# A helical minibinder against ARAD1C33550p

The starting design is a helical minibinder of 94 residues that lays its second helix across the target, ARAD1C33550p.

Target sequence: MSTKDKVEQYIKEHKVFIASKSYCPFCKRAKDLLRSLDVEFFAIELDQIPDGAEIQDILEEITKQRTVPNIFINGVHVGGCDDLFKAHDSGKLKELLGQ

Starting design: DPILDEIERREDAEFVAHRIFEKLEDLIERPKRYSKEEIDRLYELVEKKKDKLKPYEELRKLFISKLEKKVKSPEPEKYRRAFRRFLRLLRRIQ

The predicted pose of the binder on its target:
């Protein structure tokens, strides 16, 4: 299975997928928001896995975003931490989650 | 480079520091993505913004360790020189 196939599978198979780095406070804030809403998420810590740099390359190709957190909900690219908070504040997050 | 533009423009230490470390990690893992001009710009920005990195001692230690490993690795000399420049810079930050 190629790394591209893995990334596409992460996006497809998880209601919320987050590409993250363990030292990033913006990743922590995004996760904390989702936890406060009782929303499950699947996160990959790119700095702690051997193919993390390749996954980041693929995500940039797909989304035009290289930064973390890089967030998908039901296959839709939401963006980063600020984008998640905007989606929450506007009510769009509930819509993306199918709630 | 819109990320470097934001690093230059912003004064928020948390934003600036973490985007700098993210860029450093990208350079460390993907040095071929960076021209000499881009490496020089990143170096100048880190130097200009070094006071924003002072509160992040644990991250500075982490990246010093990463750079030490890359300096000793079988990387092309042009990239090892860049890694040594950043290593020396981070070591100077209290």
């Amino acid at each position: 299975m190629s790394t591209k196939d893995k990334v596409e599978q992460y996006i497809k198979e998880h209601k919320v997928f987050i590409a993250s780095k363990s030292y990033c406070p913006f990743c922590k804030r995004a996760k904390d928001l989702l936890r406060s809403l009782d929303v499950e998420f699947f996160a990959i810590e790119l700095d702690q896995i051997p193919d993390g740099a390749e996954i980041q390359d693929i995500l940039e190709e797909i989304t035009k975003q290289r930064t973390v957190p890089n967030i998908f909900i039901n296959g839709v690219h939401v963006g980063g931490c600020d984008d998640l908070f905007k989606a929450h504040d506007s009510g769009k997050l509930k819509e993306l989650l199918g709630q | 480079d819109p990320i470097l533009d934001e690093i230059e423009r912003r004064e928020d230490a948390e934003f600036v520091a973490h985007r700098i470390f993210e860029k450093l990690e990208d350079l460390i893992e993907r040095p071929k993505r960076y021209s000499k001009e881009e490496i020089d710009r990143l170096y100048e920005l880190v130097e200009k913004k070094k006071d924003k990195l002072k509160p992040y001692e644990e991250l500075r230690k982490l990246f010093i360790s990463k750079l030490e490993k890359k300096v000793k690795s079988p990387e092309p000399e042009k990239y090892r020189r860049a890694f040594r420049r950043f290593l020396r810079l981070l070591r100077r930050i209290q």

At one end of that helix, the binder's Glu14, Phe15, His18 and Arg19 gather around the target's Pro25 and Phe26, while Arg19 and Glu22 hydrogen-bond to the backbone of target Val68. Further along, binder Glu25 meets the target's Lys21 and Tyr23, and Leu59 and Phe63 reach the same tyrosine from the binder's fourth helix. Binder Asp26, with Arg30 and Arg33 in the following loop, faces a charged patch formed by the target's Asp57, Glu60 and Arg66.

Every structure and binding outcome here comes from computation, not from experiment. Each candidate is made from, and compared with, the baseline, meaning the best design so far.

## The charged contacts along the second helix and its loop

The first candidate puts methionine in place of binder Glu14 and histidine in place of Arg30. Glu14 rests against the target's Pro25 and Phe26 and forms a salt bridge with its Arg29. Arg30 lies on target Ala53 and pairs with Asp57, close to the like charge of Arg66. Computed binding goes down sharply, and the model cannot place the binder with confidence. Losing both salt bridges may be the cause, but the swaps cannot be judged separately.

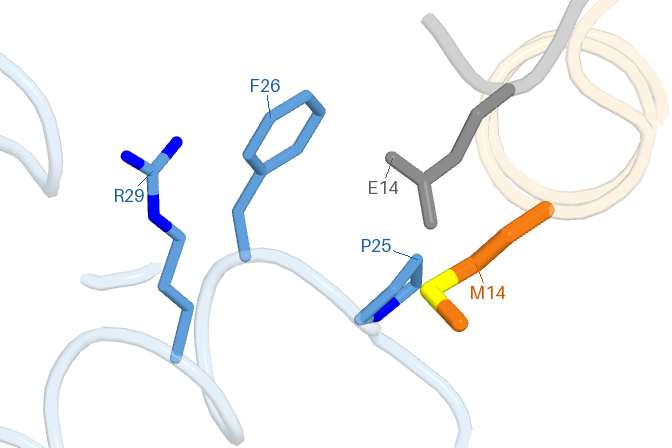
Methionine in place of Glu14 near target Pro25, Phe26 and Arg29, with the old side chain gray, the new one orange and the target's residues blue. Here and below, any dashes link polar atoms that lie close in one sampled model; the text goes by what most predictions agree on, which may be fewer bonds.

Next, the binder takes phenylalanine in place of both Glu14 and Arg19, and histidine in place of Glu25. Besides holding the Val68 backbone, Arg19 leans on target Phe26 and Thr67. Glu25 lies against target Lys21 and Tyr23, forming a salt bridge with the first and a hydrogen bond with the second. This candidate ranks far worse, with no reliable bound arrangement. Rings are probably poor substitutes for these charged groups, though any of the swaps could be responsible.

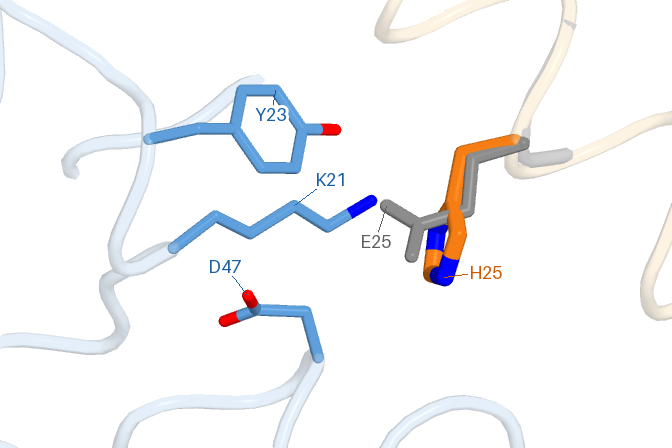
Histidine in place of Glu25, laid onto the earlier design's pose beside target Lys21, Tyr23 and Asp47.

Glutamine in place of binder Arg30, the partner of target Asp57, is then tested alone. The swap is predicted to be very damaging, and the binder's position becomes uncertain. Glutamine is polar but neutral, so the missing salt bridge is a plausible reason.

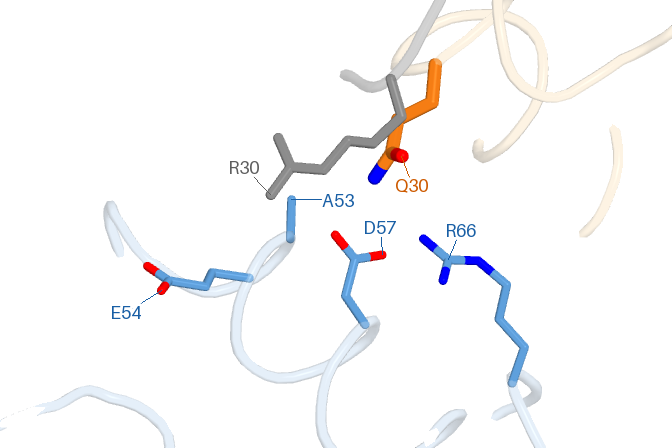
Glutamine in place of Arg30, with target Ala53, Glu54, Asp57 and Arg66.

Another single swap puts glutamine in place of binder Glu25, beside the target's Lys21 and Tyr23. Computed binding goes far down, and no dependable pose emerges. Glutamine has nearly the shape of glutamate and can still hydrogen-bond, which suggests that the negative charge facing Lys21 is what matters.

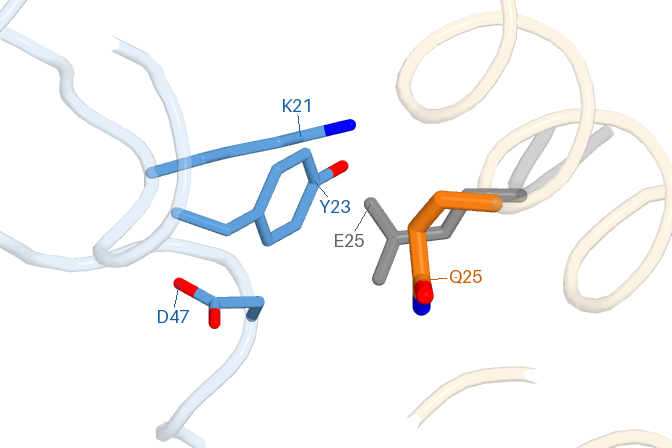
Glutamine in place of Glu25, with target Lys21, Tyr23 and Asp47.

The following candidate combines glutamine in place of Glu14 with lysine in place of Arg30, altering the binder's partners for target Arg29 and Asp57. It ranks much worse and cannot be positioned confidently. Lysine keeps the positive charge, so the trouble may be the neutralized position 14, the shorter reach of lysine, or both.

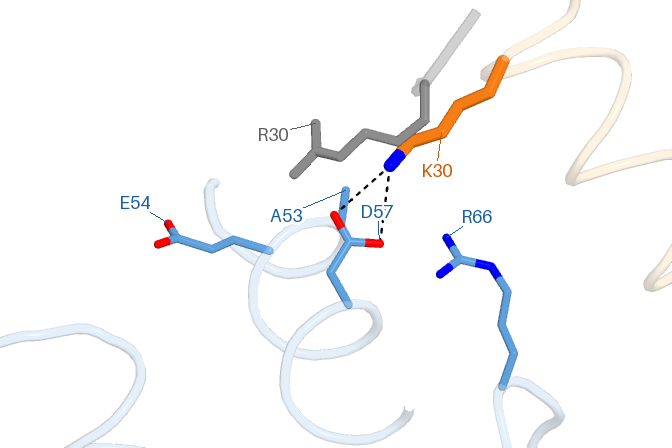
Lysine in place of Arg30, with target Ala53, Glu54, Asp57 and Arg66.

## Around the target's Pro25, Phe26 and Ala53

Binder His18 touches only the target's Pro25, and this candidate has phenylalanine in place of His18. The swap is predicted to be helpful, and the candidate becomes the baseline. The new ring lies against target Tyr23, Cys24, Pro25 and Phe26. A larger, nonpolar side chain probably covers this hydrophobic stretch more fully, without burying the polar nitrogens of histidine.

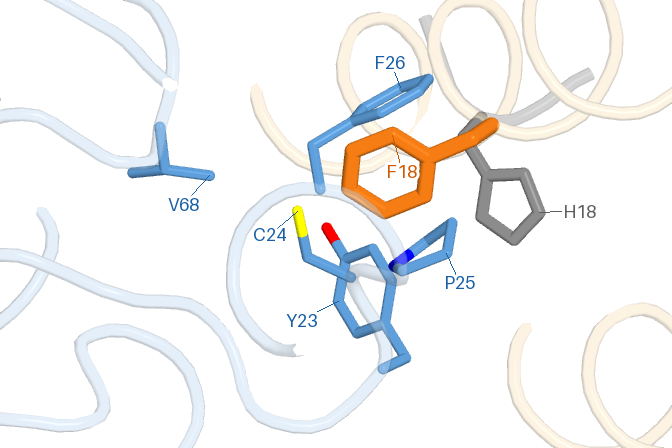
Phenylalanine in place of His18, with target Tyr23, Cys24, Pro25, Phe26 and Val68.

At the end of the second helix comes leucine in place of binder Glu29, which only grazes target Ala53. The candidate ranks far worse. Leucine makes just as little contact, but the packing shifts elsewhere: binder Glu22 loses its contact with target Thr67, Glu25 packs less against Lys21, and Asp26 less against Arg66. Binder Arg33 gains a salt bridge to Asp57. The helix may have settled differently, although the local contacts do not show why.

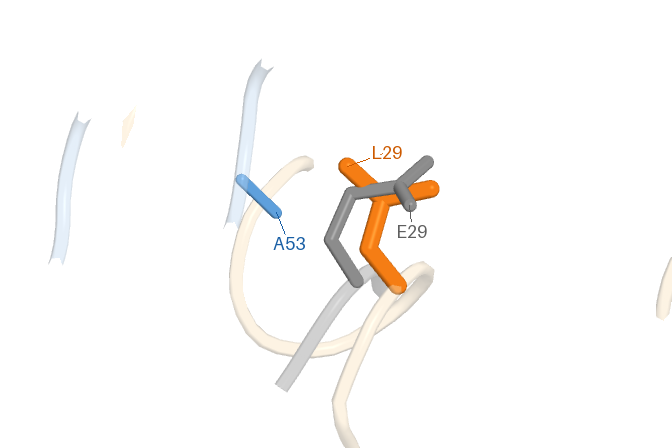
Leucine in place of Glu29, beside target Ala53.

Tyrosine in place of Glu14, threonine in place of Arg19 and aspartate in place of Arg30 arrive together. These binder positions hold the target's Arg29, the Val68 backbone and Asp57, respectively. The combination is predicted to be severely harmful, leaving no trustworthy model of the complex. Threonine is probably too short to do the work of Arg19, but the other swaps also remove salt bridges and may share the blame.

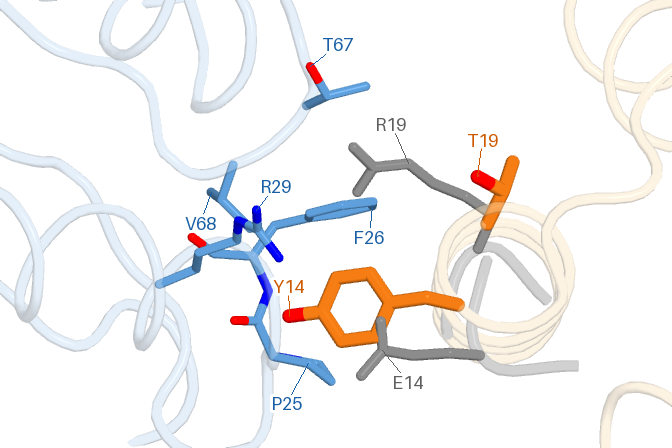
Tyrosine in place of Glu14 and threonine in place of Arg19, with target Pro25, Phe26, Arg29, Thr67 and Val68.

Glutamine in place of Arg30 returns on the baseline that carries Phe18, where the arginine still lies on target Ala53 and pairs with Asp57. Computed binding goes down. Glutamine stays against Ala53, but the salt bridge is gone, and binder Asp26 and Arg33 no longer pack against target Arg66. The charge pair may help seat this whole end of the binder.

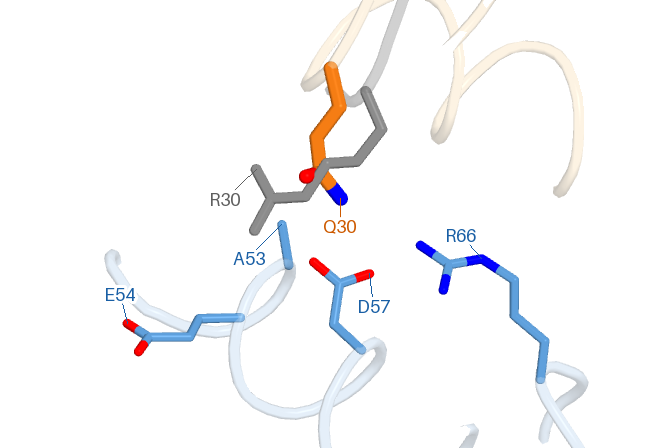
Glutamine in place of Arg30, shown among target Ala53, Glu54, Asp57 and Arg66.

The next swap is methionine in place of binder Phe15, whose ring rests on the target's Phe26. It is predicted to be highly damaging. Methionine still reaches Phe26, but binder Arg19 loses its hydrogen bond to the Val68 backbone. The rigid ring may both match its aromatic partner and steady the nearby arginine in a way that a flexible chain cannot.

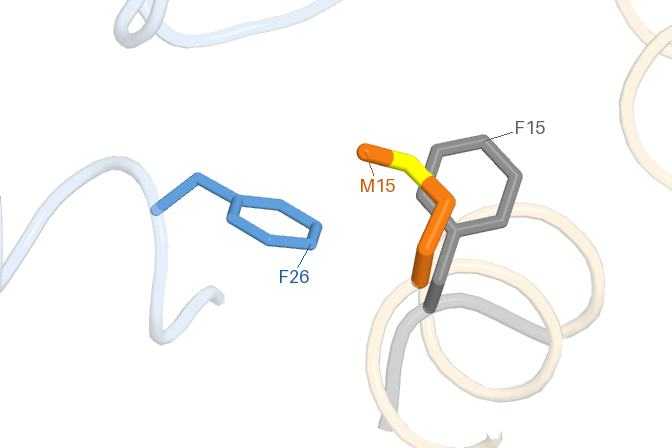
Methionine in place of Phe15, beside target Phe26.

## The binder's third helix and the loop before it

This candidate has leucine in place of Glu38 and arginine in place of Lys50, both in the binder's third helix and neither in lasting contact with the target. It ranks better, and both swaps are carried forward. The new side chains also stay clear of the target, so the contacts do not explain the gain. An effect on the binder's own fold is possible, but neither swap can be credited alone.

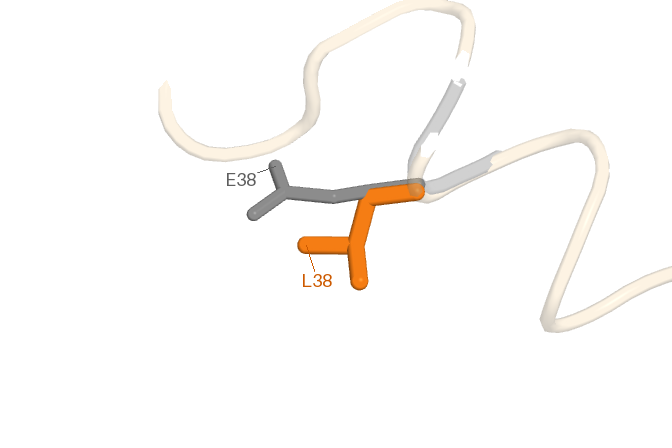
Leucine in place of Glu38, with no target residue near enough to be drawn.

Glutamine in place of Arg30 is now paired with proline in place of Lys36. The binder's arginine pairs with target Asp57, whereas the lysine has no regular partner on the target. Together they are predicted to be harmful. Gln30 rests on target Ala53 and hydrogen-bonds to its backbone and to Asp57, while binder Arg33 picks up a salt bridge with Asp57. These bonds may not fully replace the original pair, and Pro36, which stays off the target, could also affect the helix.

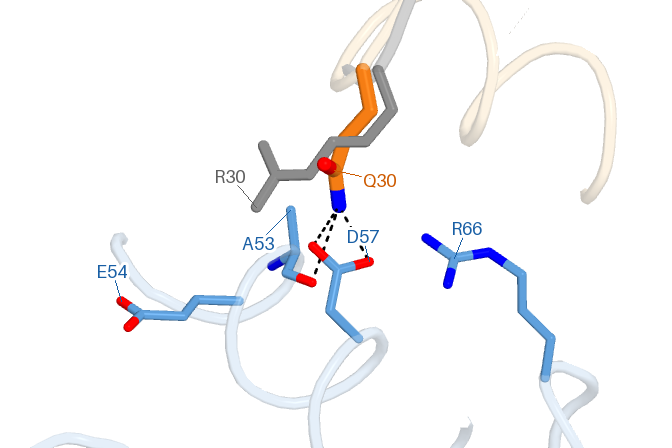
Glutamine in place of Arg30, near target Ala53, Glu54, Asp57 and Arg66.

## The target's Tyr23 and the patch around Asp57

Here the binder carries tyrosine in place of Phe18, histidine in place of Glu25 and glutamate in place of Arg30. The old residues cover the target from Tyr23 to Phe26, pair with Lys21 and pair with Asp57, in that order. Computed binding goes down steeply, and the pose is unresolved. Losing the acid at position 25 could be enough, given the earlier result with glutamine there, so this says little about Tyr18 itself.

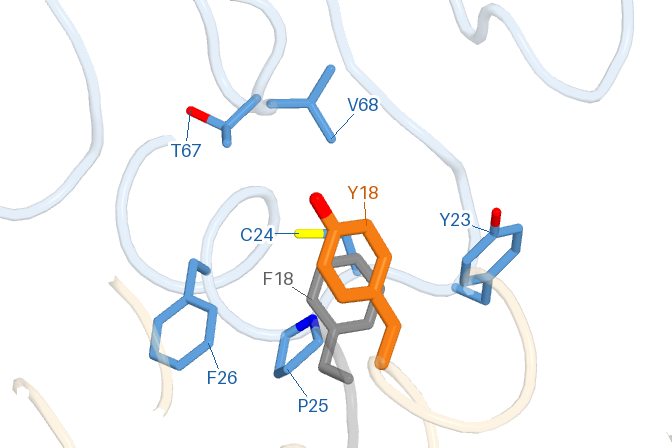
Tyrosine in place of Phe18, with target Tyr23, Cys24, Pro25, Phe26, Thr67 and Val68.

Glutamine in place of Arg30 is next tested alone on the baseline with Leu38 and Arg50, again replacing the binder's partner for target Asp57. The candidate ranks far worse. Glutamine keeps the Ala53 contact and hydrogen-bonds to Asp57, which suggests that a neutral hydrogen bond is a poor substitute for a salt bridge here.

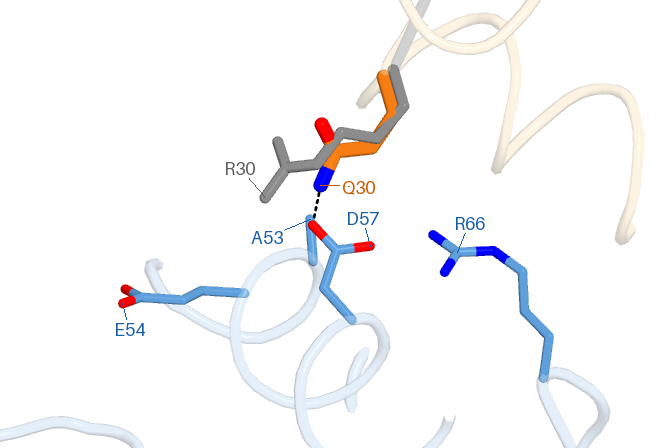
Glutamine in place of Arg30, alongside target Ala53, Glu54, Asp57 and Arg66.

Around the target's Tyr23, the binder now takes tyrosine in place of Phe21, aspartate in place of Glu25 and valine in place of Leu59. Phe21 only brushes that ring, Leu59 rests on it, and Glu25 bonds to both it and target Lys21. The set is predicted to be advantageous and becomes the baseline. Asp25 keeps the salt bridge and hydrogen bond, Val59 still meets the ring, and Tyr21 remains marginal, while binder Leu62 newly packs against Tyr23. The shorter side chains may let the fourth helix close in, though no swap is isolated.

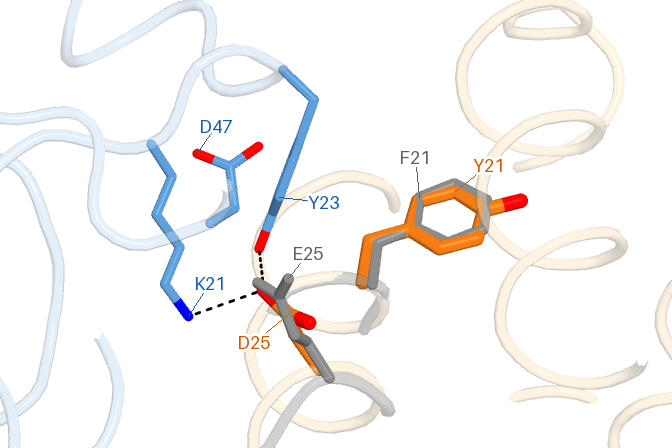
Aspartate in place of Glu25 and tyrosine in place of Phe21, with target Lys21, Tyr23 and Asp47.

Another candidate has aspartate in place of Glu14, methionine in place of Arg30 and alanine in place of Arg33. These binder residues form salt bridges with target Arg29, Asp57 and Glu60, and Arg33 also lies against Arg66. The result ranks much worse, with no convincing placement on the target. Stripping both arginines from the loop is a likely cause, and the shorter acid may also struggle to reach Arg29.

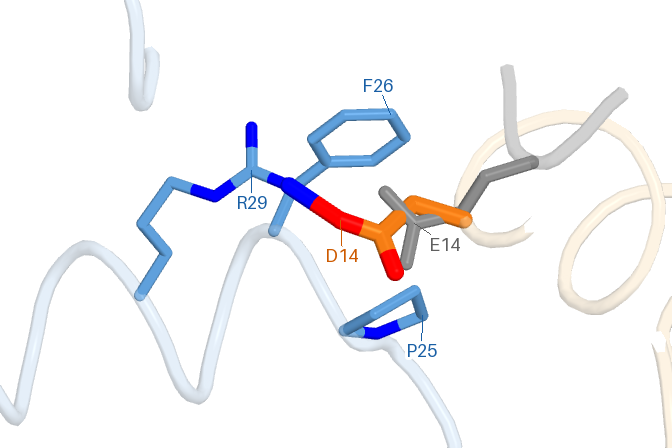
Aspartate in place of Glu14, with target Pro25, Phe26 and Arg29.

Glutamate in place of binder Arg30, on its own, reverses the charge that pairs with target Asp57 and sits near Arg66. The swap is predicted to be tolerated: the candidate ranks about the same, and the baseline stays. Glu30 still rests on Ala53 and now forms a salt bridge with Arg66, with Asp57 as its like-charged neighbour. Binder Phe15 and Arg33 lose their packing on target Phe26 and Arg66, respectively. Between opposite target charges, position 30 can apparently pair with either, whereas glutamine forms a salt bridge with neither.

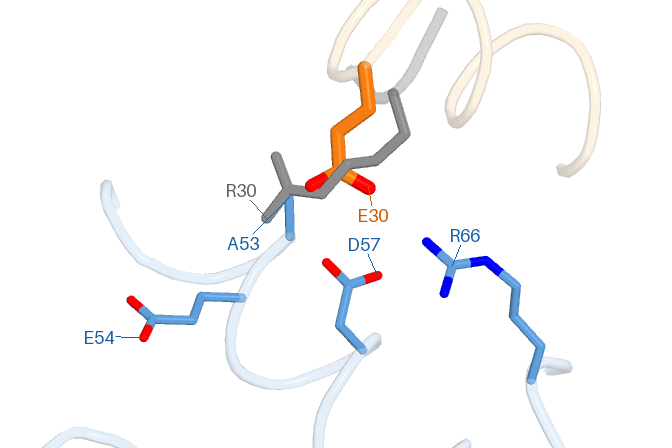
Glutamate in place of Arg30, with target Ala53, Glu54, Asp57 and Arg66.

## The interface as a whole

The best design carries Phe18, Tyr21, Asp25, Leu38, Arg50 and Val59. It ranks far better than the starting design, and its interface is predicted with confidence.

Final design: DPILDEIERREDAEFVAFRIYEKLDDLIERPKRYSKELIDRLYELVEKKRDKLKPYEEVRKLFISKLEKKVKSPEPEKYRRAFRRFLRLLRRIQ

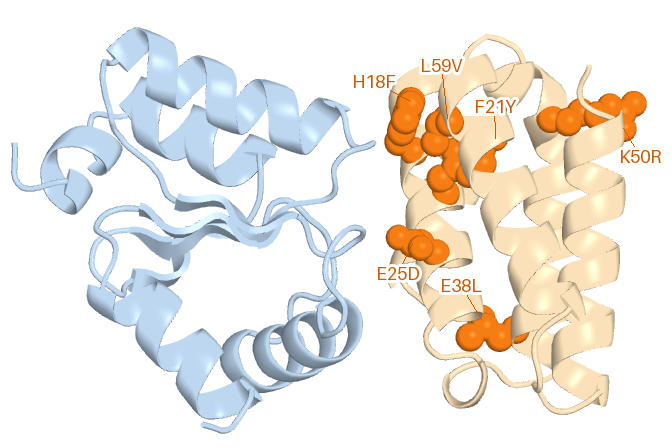
The whole final complex, with the target pale blue, the binder pale orange and the side chains that differ from the start as orange spheres.

The predictions favor nonpolar cover for the target's Tyr23, Pro25 and Phe26. That means phenylalanine at binder positions 15 and 18, with Val59, Leu62 and Phe63 gathered around Tyr23. They also favor an acid at position 25 facing target Lys21, and a charged side chain at position 30, either arginine for Asp57 or glutamate for Arg66.

The best design also keeps Arg19 and Glu22 on the target's Val68 backbone, Ile3 on Thr67, and salt bridges from Glu14 to Arg29, Asp26 to Arg66 and Arg33 to Glu60. None of these binder residues is swapped alone, so their individual worth is less certain. The predictions argue against neutral glutamine at binder positions 25 and 30, methionine at 15, leucine at 29, and giving up several charged contacts at once.